# Tuning a minibinder against a Pseudomonas methyltransferase

The target, a methyltransferase from the Pseudomonas syringae group, or possibly one domain of it: MSDIGKECDTAIGSLYHFFPNKDAVLNALRARILEDFIAILREINSVDPSQWSAFSTSKFVHRLVMPLVYYVADHPECLIISDNAEHVEISKKINTAILDTFNFVFKIRMPGIGPDQRNLYIKSTLGLPIGMIQIGREHPELKEDLLRFEIPRALVGYLGSR

The starting binder, 74 residues long: MSRRERRRREREERRRTRRTLRRLRNPPSPIDAAAAAVARLRDQGNEDPTYEELIEAAGREHVEAKEEEVRRAQ

Backbone model:
Amino acid sequence: MSDIGKECDTAIGSLYHFFPNKDAVLNALRARILEDFIAILREINSVDPSQWSAFSTSKFVHRLVMPLVYYVADHPECLIISDNAEHVEISKKINTAILDTFNFVFKIRMPGIGPDQRNLYIKSTLGLPIGMIQIGREHPELKEDLLRFEIPRALVGYLGSR
Amino acid sequence: MSRRERRRREREERRRTRRTLRRLRNPPSPIDAAAAAVARLRDQGNEDPTYEELIEAAGREHVEAKEEEVRRAQ
């Protein structure tokens, strides 16, 4: 057995101890993702609330949405983890934290719309980048342009139309 | 907005995000290996790996990350 094969066997044994089952693996990933999103949302929430109503659509997108987009682009496990969000308590905490921030911000930015329309705007805004993030994974040569130009342009177009 | 202002804003946003993540970043860990394993298995078409597939892939990712760390230190 090669030195690499021997090192892999040792690492595998340690990983079985650290992760006693599949749920332990996934929940550890979910917990780290939760901590990272909380830190990002804390930075987003450091913006003076009055600025949300004053920002251009482009600034609004770049201050609210793009930090989350950058994180998801760098952490593809987020896309797999979120597919199971409805049934896992940690995933529910992640979704709640994001939605709480977005509801707060959209109430300031678009105070004249009702809660159903606000929910539609929020869900659409969070959903719009996902396909382009996945394209950037499959086509790494496009990733920078998608993140710098195409994703913000799509979000600005959607949110600026009103 | 000028081209220069737009580039400065983009740099500020990336710096802000990186600072936040850097404060939370830990040294390479079993969780880092698991995250890399999930991503690699997905890229290979396995979006619902078994526990054993995850651990085996994480073991390979751990060794690979350790070898790269040693290479950078030299």
């Amino acid at each position: 057995m090669s030195d690499i094969g021997k090192e892999c066997d040792t690492a595998i044994g340690s990983l079985y101890h650290f992760f006693p089952n599949k749920d332990a693996v996934l929940n550890a990933l979910r917990a780290r993702i939760l901590e990272d999103f909380i830190a990002i949302l804390r930075e987003i929430n450091s913006v003076d609330p009055s600025q949300w109503s004053a920002f251009s659509t482009s600034k609004f997108v770049h201050r609210l949405v793009m930090p989350l987009v950058y994180y998801v682009a760098d952490h593809p496990e987020c896309l797999i983890i979120s597919d199971n969000a409805e049934h896992v308590e940690i995933s529910k905490k992640i979704n709640t934290a994001i939605l709480d921030t977005f509801n707060f911000v959209f109430k300031i930015r678009m105070p004249g719309i009702g809660p159903d329309q606000r929910n539609l705007y929020i869900k659409s805004t969070l959903g719009l980048p996902i396909g382009m993030i996945q394209i950037g994974r499959e086509h790494p040569e496009l990733k920078e342009d998608l993140l710098r130009f195409e994703i913000p342009r799509a979000l600005v177009g959607y949110l600026g139309s009103r | 907005m000028s081209r220069r202002e737009r580039r400065r804003r983009e740099r500020e946003e990336r710096r802000r995000t990186r600072r936040t993540l850097r404060r939370l970043r830990n040294p390479p860990s079993p969780i880092d290996a698991a995250a890399a394993a999930v991503a690699r298995l997905r890229d290979q078409g396995n979006e619902d790996p078994t526990y054993e597939e995850l651990i085996e892939a994480a073991g390979r990712e751990h060794v690979e990350a350790k070898e790269e760390e040693v290479r950078r230190a030299q």

The site was mostly helical, with a short target loop running from Phe19 to Asn21. The binder's first helix lay near the target's Lys59 and His62, its second near Arg32 and Ile80, and its third along the stretch from Glu7 to Lys22. All structures and binding effects here are computational predictions that experiments would still have to confirm. Each trial was made on the current lead, meaning the best design up to that point, and compared with it.

## The third helix near Lys22, and the first helix

With glutamate in place of the binder's Leu54, the modelled interaction got much weaker. Leucine had rested against the target's Lys22, whereas the variant had no reliable docked position at all. An acid beside a lysine sounds attractive, but this spot probably needed the nonpolar surface of leucine. The starting design remained the current lead.

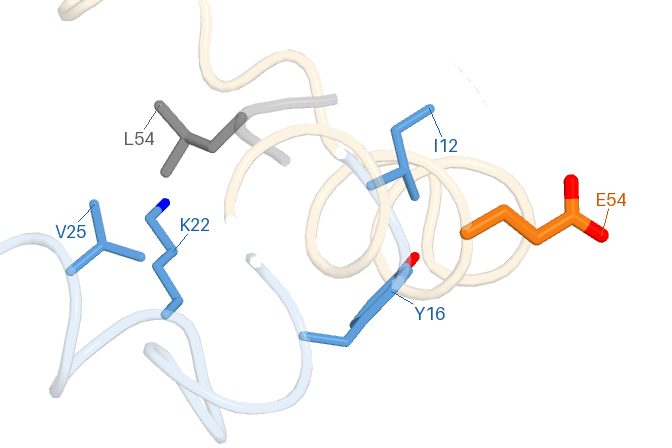
Glutamate in place of Leu54, overlaid on the earlier pose near the target's Ile12, Tyr16, Lys22 and Val25, with the old side chain gray, the new one orange and target residues blue. In every panel, a dashed line is a polar contact in that particular model; the text counts only contacts that most of the models share.

Leucine in place of Thr17, together with methionine in place of Leu21, left the modelled interaction about the same. Threonine had only grazed the target's Tyr70, Leu21 had no consistent partner, and neither replacement found one. Neither mutation was kept.

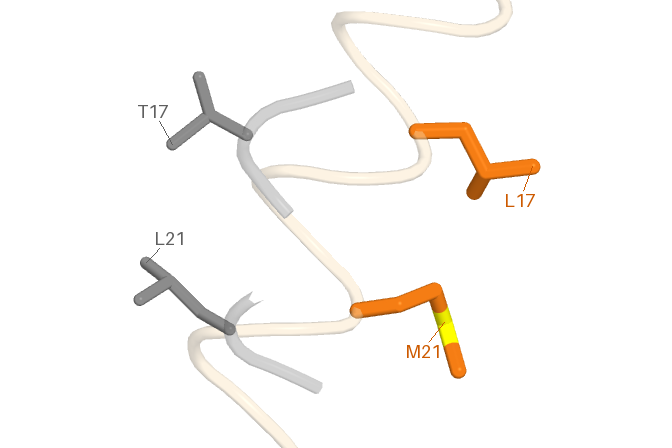
Leucine in place of Thr17 and methionine in place of Leu21, with the old binder overlaid on the new pose and no target residue close enough to draw.

## The second and third helices

The next trial put leucine in place of Val38 and arginine in place of Glu67, and the modelled interaction got stronger. On the second helix, valine had touched the target's Ile80, while the longer leucine reached Ile81 as well. On the third, Glu67 had sat near the target's like-charged Glu7; arginine formed a salt bridge with it and lay against Ile4. The binder's Leu54 also traded its Lys22 contact for the target's Val25.

Both mutations made chemical sense, one extending a hydrophobic contact and the other turning repulsion into attraction, but this trial could not divide the credit. The pair went into the current lead.

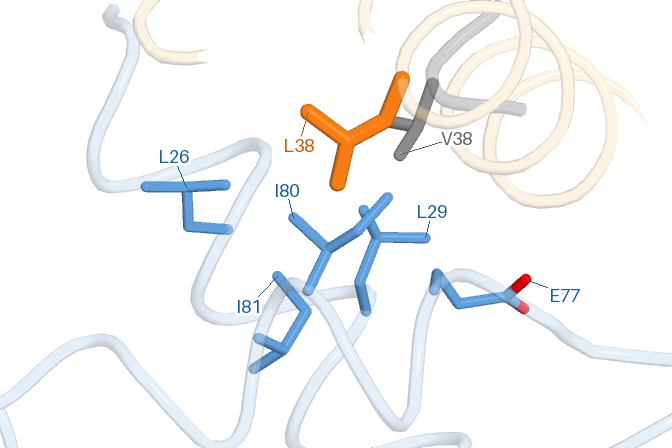
Leucine in place of Val38, with the target's Leu26, Leu29, Glu77, Ile80 and Ile81.

Tryptophan in place of Ile31, combined with phenylalanine in place of Glu52, made the modelled interaction far weaker. Tryptophan retained isoleucine's contacts with the target's Ala28 and Arg32 and added Leu29. Position 52 merely brushed the target's Tyr16 either way. These contacts did not explain the loss, although the large indole ring may have been hard to accommodate. The pair was discarded.

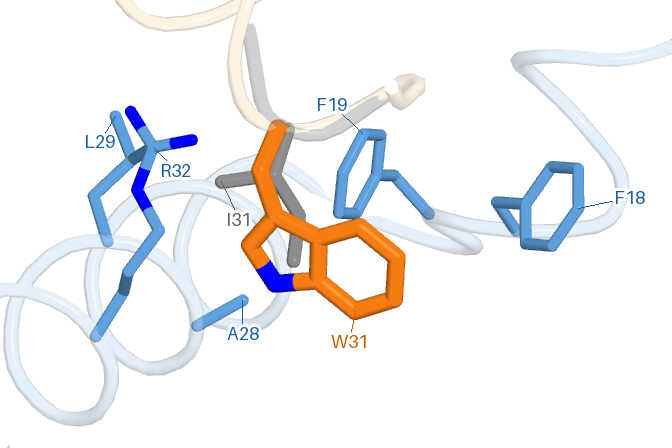
Tryptophan in place of Ile31, with the target's Phe18, Phe19, Ala28, Leu29 and Arg32.

The modelled interaction weakened with lysine in place of Arg42 and serine in place of Ile55. Lysine still lay on the target's Ile80, as arginine had. Isoleucine, however, had nestled among the target's Ile12, Leu15, Tyr16 and Phe19, and serine reached only Leu15. The binder shifted: Ile31 and Tyr51 picked up contacts, but Pro30 and Ala34 left the target's Phe19, and Leu38 left Ile81. A small polar residue in a hydrophobic patch was the likelier culprit, though it was not tested alone. The current lead stayed.

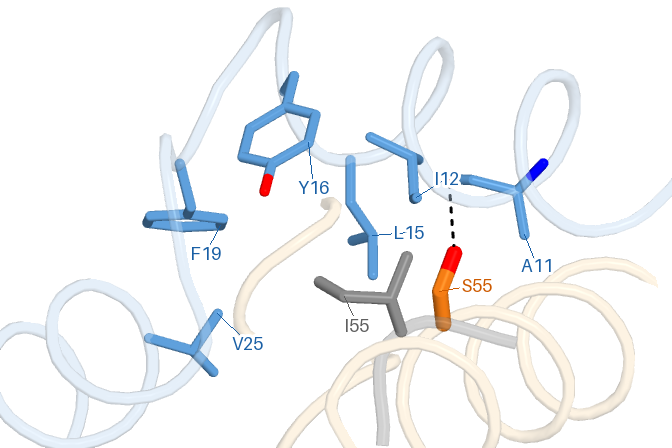
Serine in place of Ile55, with the target's Ala11, Ile12, Leu15, Tyr16, Phe19 and Val25.

## Around the target's arginines

Glutamate in place of Pro28, along with tyrosine in place of Asp32, gave a weaker modelled interaction. Position 28, in the loop before the second helix, had no lasting target contact in either form. The binder's Asp32 had made a salt bridge with the target's Arg32, which tyrosine hardly touched. The binder's Arg42 also came close to the target's like-charged Arg137. The lost bridge was a plausible cause, and both mutations were dropped.

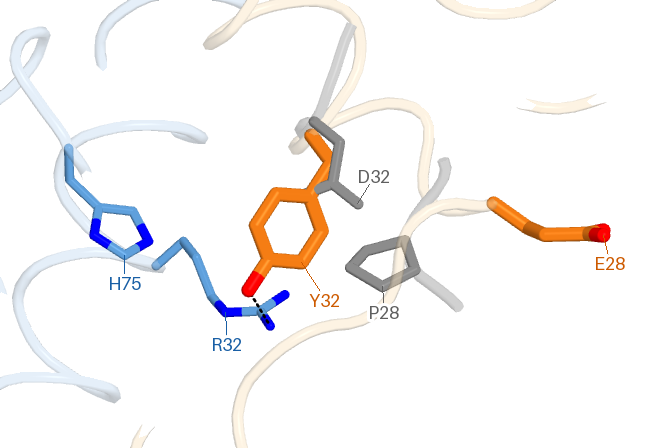
Tyrosine in place of Asp32 and glutamate in place of Pro28, with the target's Arg32 and His75.

A trial with glutamine in place of Arg11 and tyrosine in place of Arg16 produced no real change in the modelled interaction. These first-helix arginines had been near the target's Arg148 and Arg63, respectively. The replacements removed those like-charge pairings but made no stable contacts, and were not retained. Exposed arginines can often bend away from each other, so there may have been little repulsion to relieve.

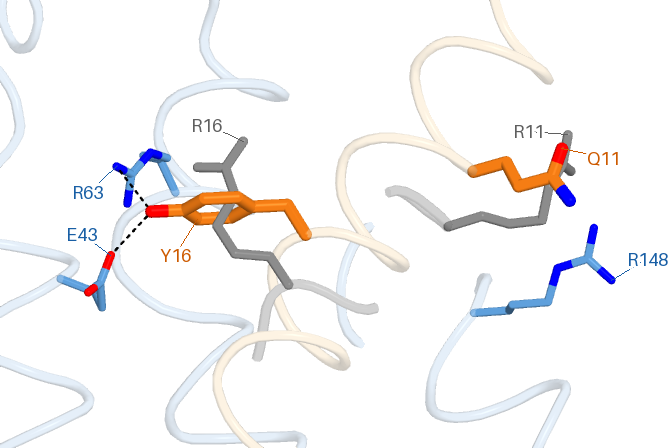
Tyrosine in place of Arg16 and glutamine in place of Arg11, with the target's Glu43, Arg63 and Arg148.

On its own, tyrosine in place of Asp32 weakened the modelled interaction. The salt bridge to the target's Arg32 again gave way to a glancing contact, and the binder's Leu38 lost touch with the target's Ile81. Tyrosine was therefore enough to cause a loss without the mutation at 28, and it was set aside.

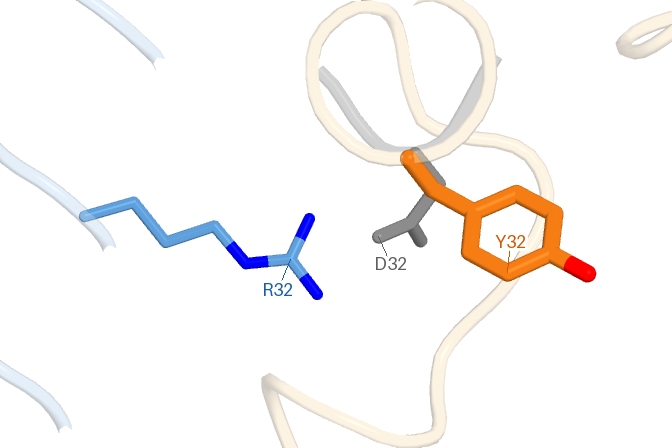
Tyrosine in place of Asp32, beside the target's Arg32.

## Near Ile80 and Glu7

With tyrosine in place of Arg42 and glutamate in place of Arg67, the modelled interaction held about level. Tyrosine took over arginine's contact with the target's Ile80. Glutamate gave up the Ile4 contact and the salt bridge, and once more faced the target's Glu7 with a like charge. This hinted that Leu38 had supplied much of the earlier gain, although tyrosine could have masked a loss at 67. The current lead kept both arginines.

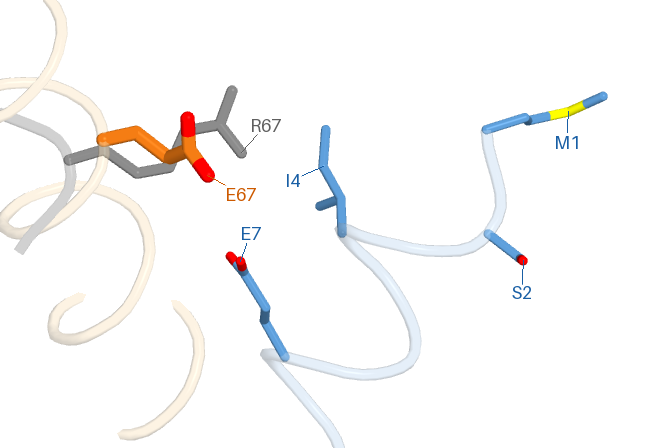
Glutamate in place of Arg67, with the target's Met1, Ser2, Ile4 and Glu7.

Arginine in place of Lys66 made no appreciable difference to the modelled interaction. This third-helix position kept its positive charge and had no regular target partner before or after, so lysine stayed.

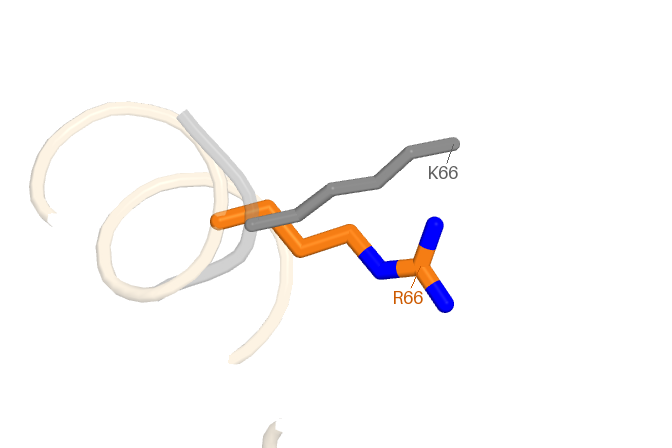
Arginine in place of Lys66, with no target residue near enough to be drawn.

## Polar contacts at Arg32, Lys59 and Lys22

The modelled interaction was essentially unchanged by threonine in place of Asp32. A hydrogen bond to the target's Arg32 replaced the salt bridge. Along the first helix, the binder's Glu13, Leu21 and Leu24 gained contacts with the target's Arg63, Tyr70 and Ile40, respectively. Taken with the tyrosine result, this suggested that position 32 needed a compact polar group able to engage the arginine, with the charge itself optional. Aspartate was retained.

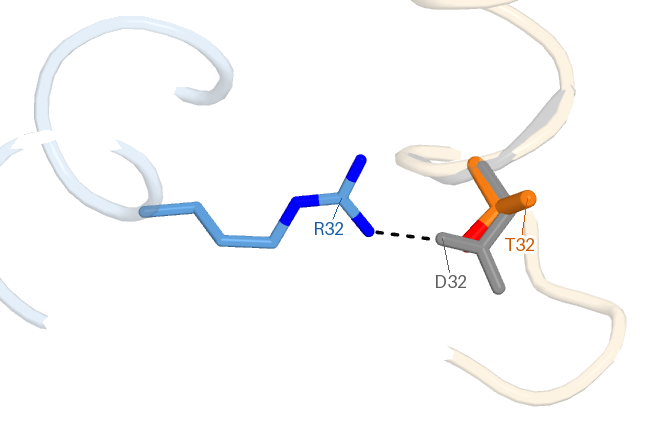
Threonine in place of Asp32, next to the target's Arg32.

Glutamate in place of Arg9 left the modelled interaction much as it was. The first-helix arginine had lain against the target's Lys59 despite their shared charge. Glutamate scarcely reached that lysine, though the binder's Glu13 gained a salt bridge to the target's Arg63. The reversed charge was perhaps too loosely placed to help, and it was not adopted.

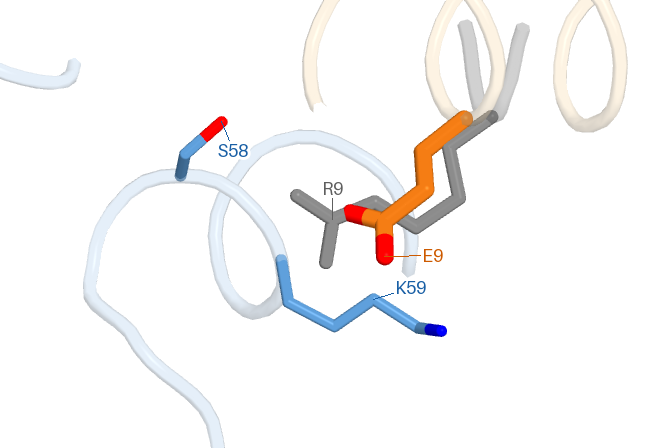
Glutamate in place of Arg9, with the target's Ser58 and Lys59.

Phenylalanine in place of Pro49 weakened the modelled interaction sharply. This residue, in the loop before the third helix, kept its backbone hydrogen bond to the target's Lys22, and the new ring lay against that lysine. But the binder's neighbouring Asp48 lost its salt bridge to Lys22, and its Arg42 drew near the target's Arg137. Proline restricts the backbone and may have held the loop in shape for that bridge. It stayed in the current lead.

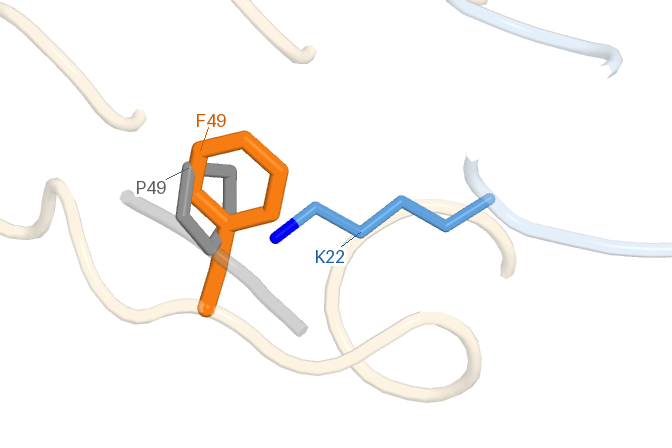
Phenylalanine in place of Pro49, beside the target's Lys22.

## Near Cys8, Asp36 and Tyr16

Lysine in place of Arg60 had no clear effect on the modelled interaction. Both long, basic side chains only skimmed the target's Cys8 from the third helix, and the swap was not carried forward.

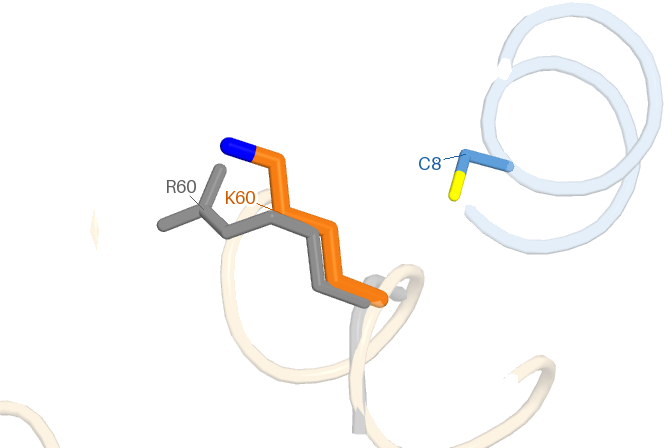
Lysine in place of Arg60, near the target's Cys8.

With arginine in place of Asn26, the modelled interaction got stronger. Asparagine, in the loop after the first helix, had found no consistent partner. Arginine formed salt bridges with the target's Glu35 and Asp36 and lay along its Arg32, where the neighbouring acids presumably outweighed the like charge. The binder's Arg14, Arg16 and Leu21 also settled against the target's Arg148, Arg63 and Tyr70, respectively. Length and positive charge together appeared to put an unused acidic patch within reach, and Arg26 joined the current lead.

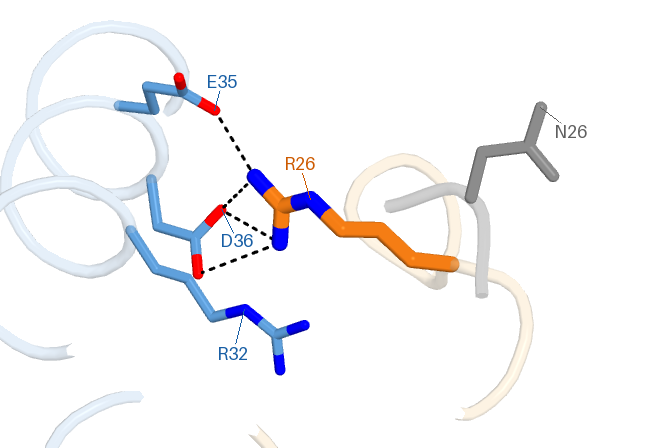
Arginine in place of Asn26, with the target's Arg32, Glu35 and Asp36.

Glutamine in place of Glu52 kept the modelled interaction roughly where it was. Either side chain made only marginal contact with the target's Tyr16, so the charge here seemed unimportant. Glutamate remained.

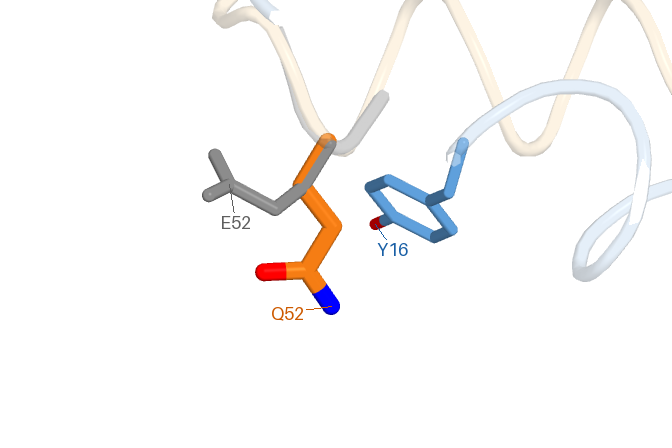
Glutamine in place of Glu52, near the target's Tyr16.

## The first helix at Ser58

The modelled interaction got weaker with alanine in place of Glu10. Glutamate had hydrogen-bonded to the target's Ser58, which a methyl group cannot do, and alanine made no lasting contact. Farther away, the binder's His62 lost its contact with the target's Ala11. The hydrogen bond probably helped to anchor the first helix, and Glu10 was kept.

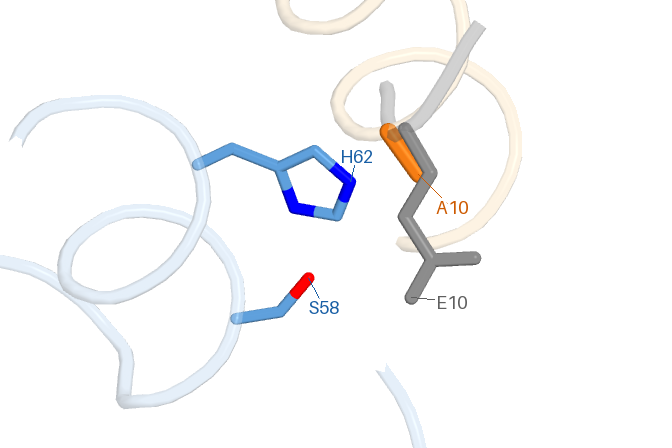
Alanine in place of Glu10, with the target's Ser58 and His62.

## What this target wants from a binder

The best design carried leucine in place of Val38, arginine in place of Glu67 and arginine in place of Asn26. Its modelled interaction was much stronger than that of the starting design, with a confidently predicted interface.

Its sequence: MSRRERRRREREERRRTRRTLRRLRRPPSPIDAAAAALARLRDQGNEDPTYEELIEAAGREHVEAKREEVRRAQ

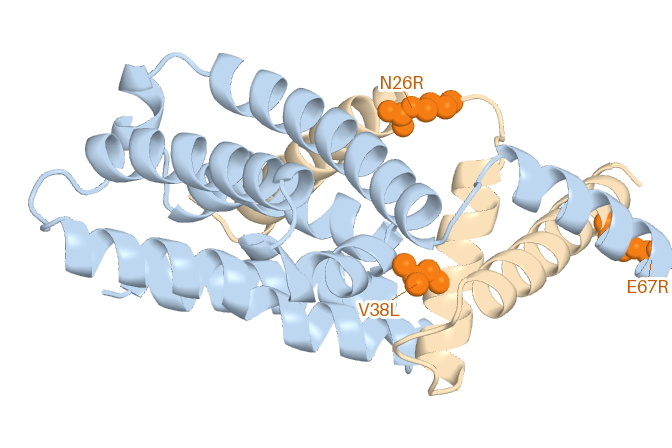
The whole final complex, with the target pale blue, the binder pale orange and the side chains that differ from the start as orange spheres.

The predictions favored aliphatic side chains on the target's hydrophobic surface: binder Ile55 among Ile12, Leu15, Tyr16 and Phe19, Leu54 against Val25, Leu38 on Ile80, and Ile31 by Ala28. The evidence for 31, 38 and 55 came from paired mutations. The binder's Tyr51 also packed on the target's Phe19 loop and hydrogen-bonded to its backbone, but was never varied.

Around that core, they favored polar groups that actually reached a partner: binder Arg26 for the target's Glu35 and Asp36, aspartate or threonine at 32 for Arg32, Glu10 for Ser58, and Pro49 beside the Asp48 bridge to Lys22. Binder Arg67 suited the target's Glu7, though its own contribution was uncertain.

The predictions argued against an acid at binder position 54, alanine at 10, tyrosine at 32 and phenylalanine at 49, and less directly against serine at 55 and tryptophan at 31. Easing like-charge pairings along the first helix, or making conservative swaps at the fringe, brought no predicted gain.